# Designing a nanobody against a DjlA domain-containing protein

The target is the co-chaperone DjlA N-terminal domain-containing protein from Planctomycetota.

Target sequence (possibly a single domain): MNQQEQIQYLANIYNLAAADTNFQVEEDYLLQEIAKGIGAGYLETRKALDLSGQSDFTVKLPHRYSEKLRCLEDMLFVALSDKKLHEMEKETILTFAKQLGVNQEQMDIIRKETKERLKALGK

Starting nanobody, numbered sequentially: QVQLQESGGGLVQAGGSLRLSCTTSGFTPRAHIDSWFRQAPGEEREFVGEIAGIDGRTRYADSVKGRFTISRDNAKNTFYLQMNSLKTEDTAVYYCARQIRVEVDGRIYRIGPWGQGTQVTVSS

This is the structural model for those sequences.
Amino acid sequence: MNQQEQIQYLANIYNLAAADTNFQVEEDYLLQEIAKGIGAGYLETRKALDLSGQSDFTVKLPHRYSEKLRCLEDMLFVALSDKKLHEMEKETILTFAKQLGVNQEQMDIIRKETKERLKALGK
Amino acid sequence: QVQLQESGGGLVQAGGSLRLSCTTSGFTPRAHIDSWFRQAPGEEREFVGEIAGIDGRTRYADSVKGRFTISRDNAKNTFYLQMNSLKTEDTAVYYCARQIRVEVDGRIYRIGPWGQGTQVTVSS
């Protein structure tokens, strides 16, 4: 995943995170774990934050199928971190799951694994 | 969940002005778009205008450009449609929406909830 791909990936996630006008990406352990997992550093994180707030920003999946699935899982990871799946987050996640051919049984597995991942972080 | 409630609709004479409000609650993505649409009887819902989340950029349909203005008050979780120089063709039910852009298979979609609608009637 090149730098531009990392920026778009993180911006997808940051767009769906609960917005704070004093956003401090480096202080959010959940978002830091996601960035680390794709090899992104401080520069990519700052650029992704700026991109995620632009008026013409569009949520879009990366090119490779394995990266698309990873992005869906990370979206769910963020969405469940506040113990609620908000309607806009749900609709976005379901739209991408349909595009990827992920059925309900697979979504249930992903959701269960995501909850265990959150539990490991004390959430 | 996000909830939207329109208010400020009513009867107004042509040439007059009216201000609609949309009060929002719930989760707000960073790059959301707050939009107004309208639907006249027997017609499809048409875009009126939008204001982008963080940077506040606006865009309007050609039919209302120069007459309508969208603004936002984040402290009140409310965005507005100021309608000036109203025409009888502006008569419609006006809906507010909060949306994000999502790209699927090269096509851009708008995802998000809608309000219930408020009637605007412009008499000659």

Every structure and binding outcome here comes from prediction, and none from measurement.

## 1. Thr28Phe

What does Thr28Phe, in the binder's CDR1, do to binding?

Predicted binding is essentially unchanged, and the starting design remains the reference, the best design so far. Threonine only grazes target Ala19, and phenylalanine only grazes target Met88, so the ring finds little to rest against. Elsewhere, CDR3 gains some contacts while CDR1 loses others.

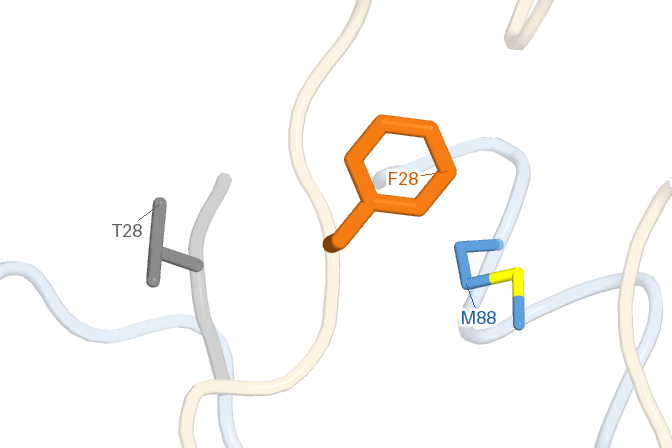
Thr28Phe near target Met88, with the old side chain in gray, the new one in orange and the target's residues in blue. Throughout, dashed lines are the polar contacts of just the one model drawn; only those that persist from model to model count as bonds in the text.

## 2. Arg101Lys

Does it matter if Arg101Lys exchanges one positive side chain for another in CDR3?

The predicted effect is neutral, so the reference stays. Lysine gives up arginine's hydrogen bond to the backbone of target Ser55, but still lies against target Thr58 and pairs its backbone with target Val59. That pairing needs no particular side chain, which may explain the tolerance.

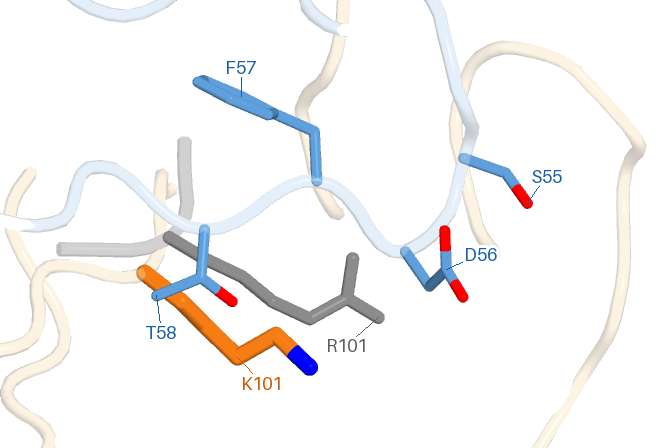
Arg101Lys beside target Ser55, Asp56, Phe57 and Thr58.

## 3. Ala31Lys

How does CDR1 respond to the longer, charged side chain of Ala31Lys?

Predicted affinity decreases, and alanine is retained. Its methyl group fits against target Gly53 and Phe57, whereas lysine lies along target Asn15 and Ser52. Binder Phe27, Pro29 and Arg30 lose their packing against target Leu16, Asn15 and Leu49, respectively. Lysine probably overfills a small space and disturbs the loop, a cost that new CDR3 contacts do not offset.

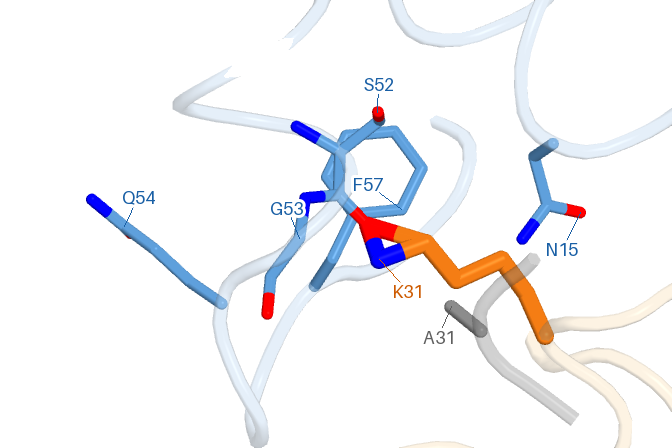
Ala31Lys among target Asn15, Ser52, Gly53 and Phe57.

## 4. Ala52Asn

What follows when Ala52Asn places an amide in CDR2?

Predicted binding is improved, and this variant becomes the reference. Alanine simply touches target Ser55, while asparagine hydrogen-bonds to its backbone. Supplying a polar partner to this target loop plausibly accounts for the gain. Backbone hydrogen bonds also appear from binder Ala31 to target Asn15 and from binder Glu103 to target Leu61, although some CDR1 packing is lost.

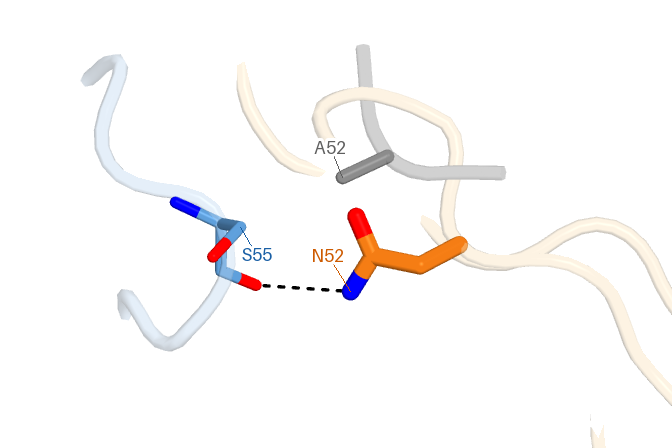
Ala52Asn next to target Ser55.

## 5. Ile54Val/Ile108Tyr/Ile111Val

What is the combined effect of Ile54Val/Ile108Tyr/Ile111Val, spanning CDR2 and CDR3?

The modelled interaction gets stronger, and all three substitutions enter the reference. In CDR2, Val54 keeps the contact with target Ser55 and adds Gln54. In CDR3, Tyr108 reaches target Thr58, where isoleucine had no stable partner, and Val111 extends the contact with target Glu91 and Thr92 to Thr95. Binder Arg30 also gains packing against target Asn15 and Leu49. The smaller valines may let the surfaces settle closer, but no single substitution can be credited.

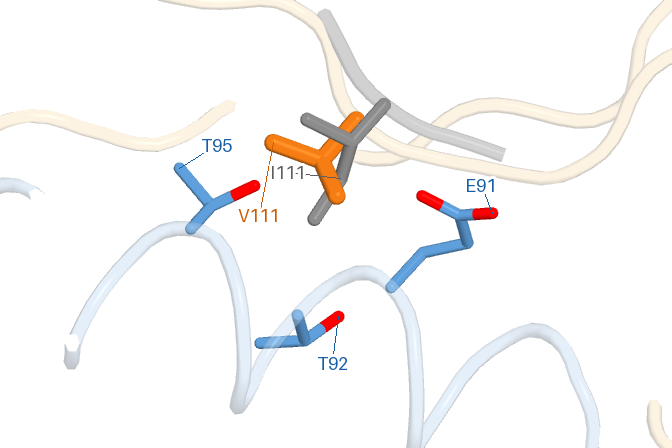
Ile111Val against target Glu91, Thr92 and Thr95.

## 6. His32Tyr

Does a different ring in CDR1, His32Tyr, change anything?

Predicted affinity stays about level, and the reference keeps histidine. Neither residue makes a lasting contact with the target, so the difference in chemistry probably has nothing to act on.

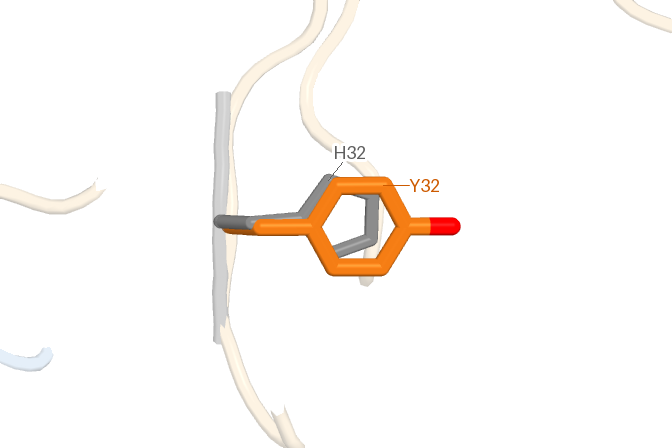
His32Tyr, with no target residue near enough to be drawn.

## 7. Arg101Tyr/Tyr109Phe/Gly112Lys

How does the binder fare with Arg101Tyr/Tyr109Phe/Gly112Lys in CDR3?

It is expected to be a far weaker binder, and the reference stands. The nanobody adopts a different pose. Binder residue 101 leaves target Thr58 and Val59 for Ala18 and Asp20. Phe109, lacking tyrosine's hydroxyl, loses the hydrogen bond to target Gln99 and sits against His86, Met88 and Glu89. Lys112 bonds to the backbone of target Ser55, whereas glycine only brushed Met88 and Glu91. These contacts appear to be poor replacements, though the variant cannot show which substitution drives the move.

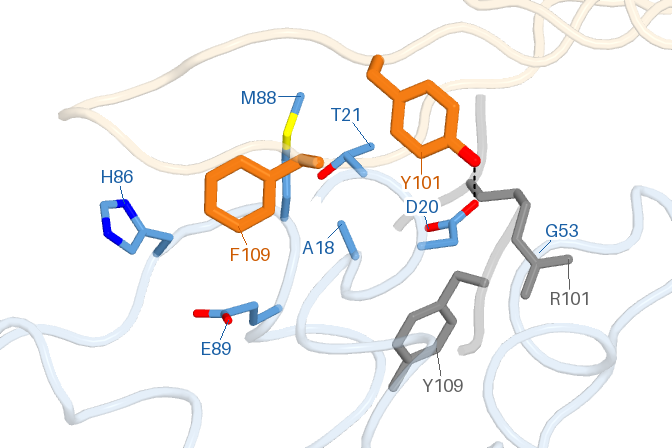
Arg101Tyr/Tyr109Phe, with the reference binder overlaid on the variant's pose, near target Ala18, Asp20, His86, Met88 and Glu89.

## 8. Arg30Leu/Asp55Tyr/Tyr109Asp

What happens when Arg30Leu/Asp55Tyr/Tyr109Asp alters each CDR at once?

Predicted affinity decreases sharply, so none of these is kept. Binder Leu30 preserves the backbone bond to target Asn15, but cannot supply arginine's hydrogen bonds to target Ser52 and the Leu49 backbone. Binder Tyr55 touches target Ser55 without aspartate's hydrogen bond, and the short Asp109 loses target Gln99 altogether. Losing polar links across all three loops is a likely cause, although their individual shares are unknown.

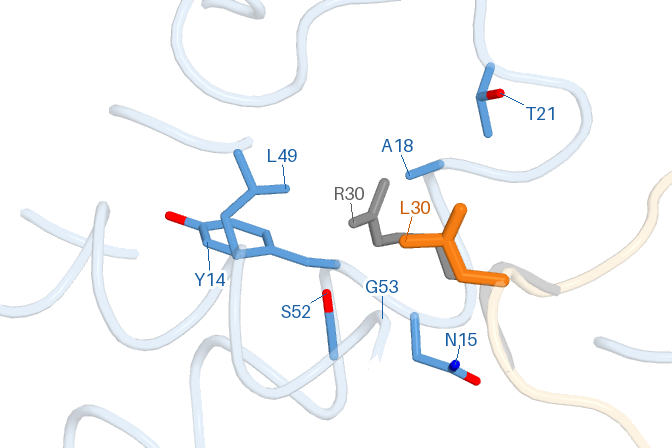
Arg30Leu among target Asn15, Ala18, Leu49, Ser52 and Gly53.

## 9. Glu103Arg

What does the charge reversal Glu103Arg do in CDR3?

The modelled interaction is about as strong as before, and glutamate stays in the reference. Both residues form backbone hydrogen bonds with target Val59 and Leu61, and arginine also rests against target Lys60. This position seems to work through its main chain, with charge mattering little.

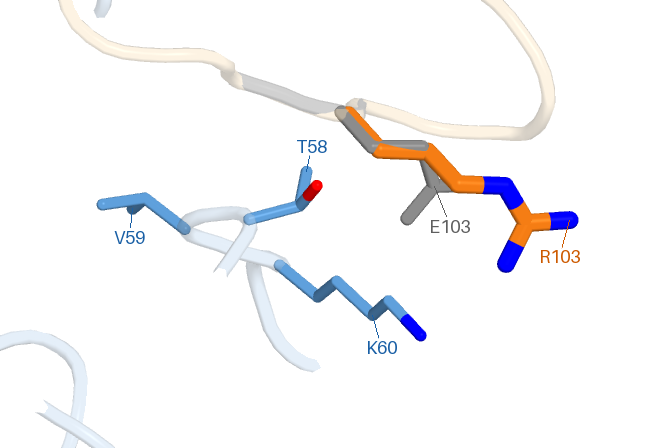
Glu103Arg alongside target Thr58, Val59 and Lys60.

## 10. Arg98Leu/Glu103Ile/Asp105Thr

What comes of removing three CDR3 charges with Arg98Leu/Glu103Ile/Asp105Thr?

The predicted effect is strongly negative, and the variant is dropped. In the reference, binder Arg98 touches target Met88, Glu103 pairs with the target backbone, and Asp105 forms a salt bridge with target Lys68. The variant cannot be placed reliably on the target, so its contacts offer no explanation. Threonine cannot form that salt bridge, but this is only one possible cause.

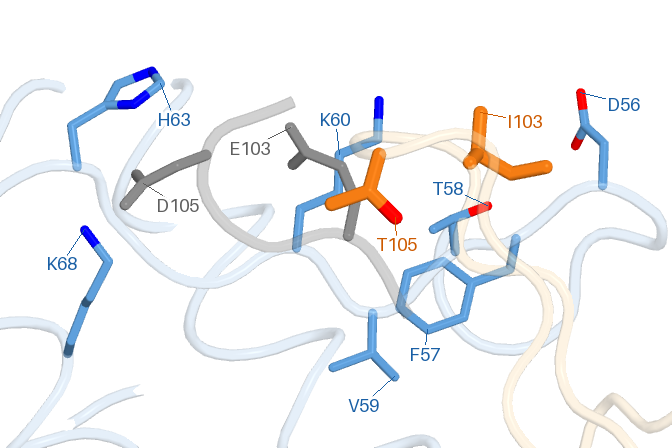
Glu103Ile/Asp105Thr, overlaid on the reference pose, near target Thr58, Val59, Lys60, His63 and Lys68.

## 11. Arg98Tyr

How does Arg98Tyr, at the start of CDR3, compare with the reference?

Predicted binding hardly changes, and arginine is retained. Its packing against target Met88 dwindles to a light touch with tyrosine, suggesting that neither this contact nor the positive charge is essential.

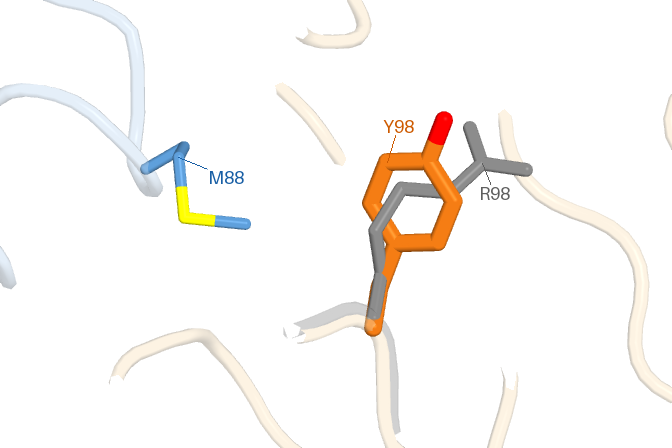
Arg98Tyr near target Met88.

## 12. Arg101Tyr

What does Arg101Tyr do on its own in CDR3?

There is little change in predicted affinity, so the reference holds. Like arginine and lysine, tyrosine lies against target Thr58 and keeps the backbone bond to Val59. This substitution alone therefore does not explain variant 7, which points to that variant's other substitutions or to the combination.

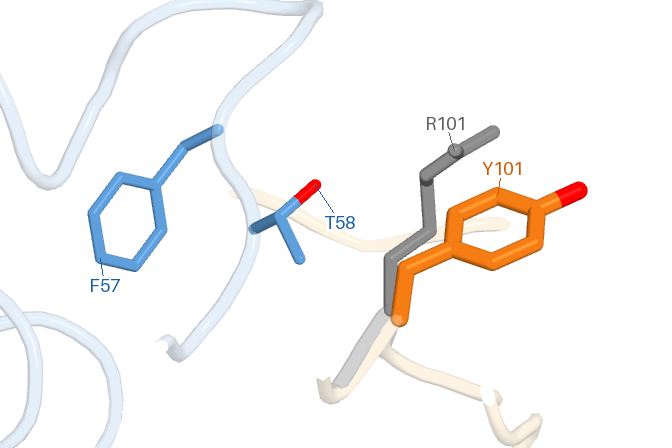
Arg101Tyr beside target Phe57 and Thr58.

## 13. Val104Ile

What difference does one extra carbon make in CDR3 with Val104Ile?

Predicted affinity increases, making this the new reference. Valine contacts target Leu61 and Gln99, and isoleucine keeps both while also reaching target Phe96. The longer side chain probably fills this largely hydrophobic site more completely. Binder Pro29 also picks up target Leu16.

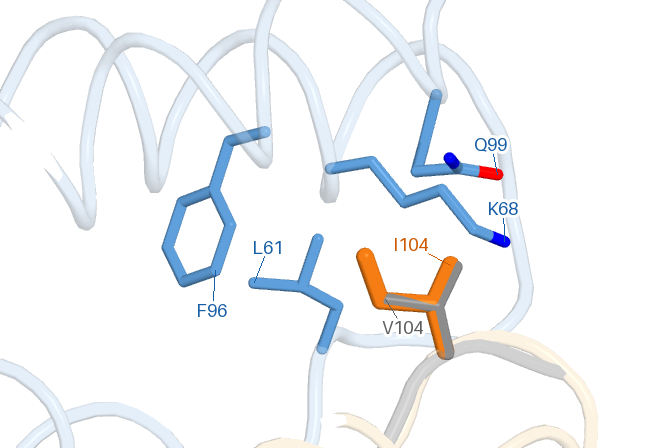
Val104Ile among target Leu61, Lys68, Phe96 and Gln99.

## 14. His32Tyr

How does His32Tyr behave now that the binder carries Ile104?

The predicted effect is again neutral, and histidine stays. Neither ring at this CDR1 position engages the target consistently.

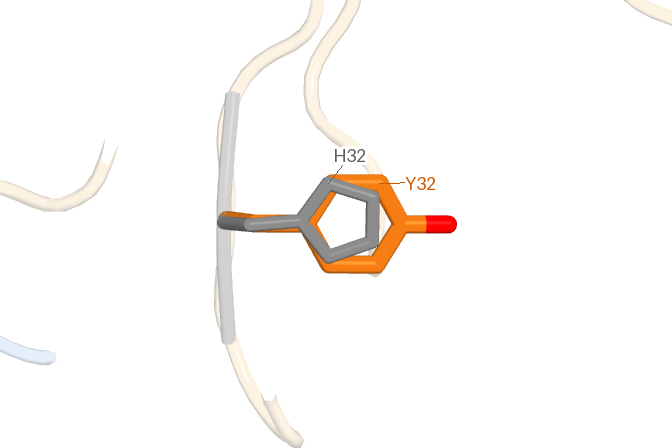
His32Tyr, with no target residue within drawing distance.

## 15. Pro29Asn/Glu103Ser/Pro113Gly

What results from Pro29Asn/Glu103Ser/Pro113Gly, across CDR1 and CDR3?

Predicted binding is reduced, and the reference is kept. Binder Asn29 gains hydrogen bonds to target Asn15 but loses proline's packing against Leu16 and Met88. Gly113 only skims target Met88, where proline rested against both Glu87 and Met88. Ser103 preserves glutamate's contacts, while binder Ala31 loses target Asn15 and Phe57. Removing the prolines may cost both packing and loop rigidity, though neither is tested alone.

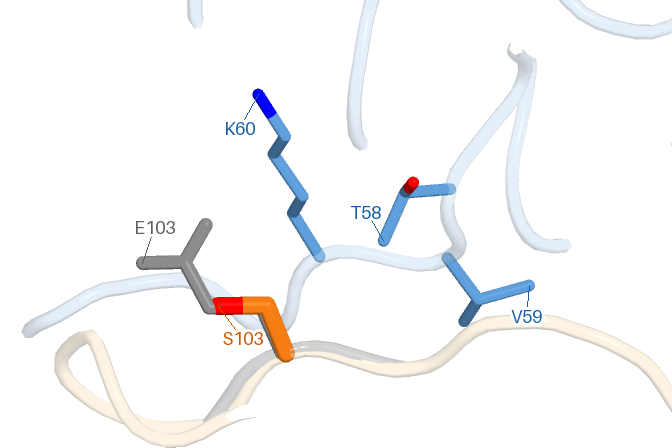
Glu103Ser alongside target Thr58, Val59 and Lys60.

## What this target wants from a binder

The best design carries Ala52Asn/Ile54Val/Val104Ile/Ile108Tyr/Ile111Val. It is expected to be a far stronger binder than the start, and its interface is predicted with confidence.

Final sequence: QVQLQESGGGLVQAGGSLRLSCTTSGFTPRAHIDSWFRQAPGEEREFVGEINGVDGRTRYADSVKGRFTISRDNAKNTFYLQMNSLKTEDTAVYYCARQIRVEIDGRYYRVGPWGQGTQVTVSS

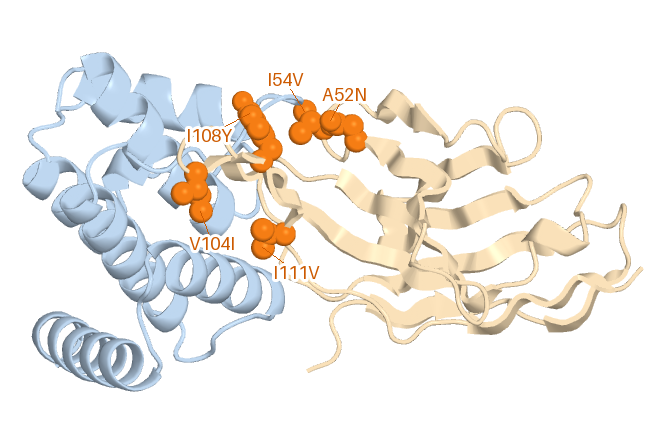
The final complex, with the target in pale blue, the binder in pale orange and the side chains that differ from the start as orange spheres.

The predictions favor a CDR3 whose backbone at positions 101 and 103 pairs with target Val59 and Leu61, with some freedom in those side chains. Nonpolar binder residues cover the nearby target helix: Ile100 on Met88, Val102 and Ile104 on Phe96, and Val111 on Glu91, Thr92 and Thr95. Binder Asp105 supplies a negative charge for target Lys68, and Tyr109 a hydrogen bond for target Gln99.

In CDR1, they favor a small residue at 31, alongside Pro29 for packing and Arg30 for hydrogen bonds to target Leu49 and Ser52. In CDR2, polar Asn52 and Asp55 hold target Ser55. The clearest individual gains come from binder Asn52 and Ile104, while the single substitutions tried at 28, 32, 98, 101 and 103 make little difference.

The predictions argue against lysine at binder position 31, and against combinations that remove the polar contacts at 30, 55, 105 or 109 or the prolines at 29 and 113.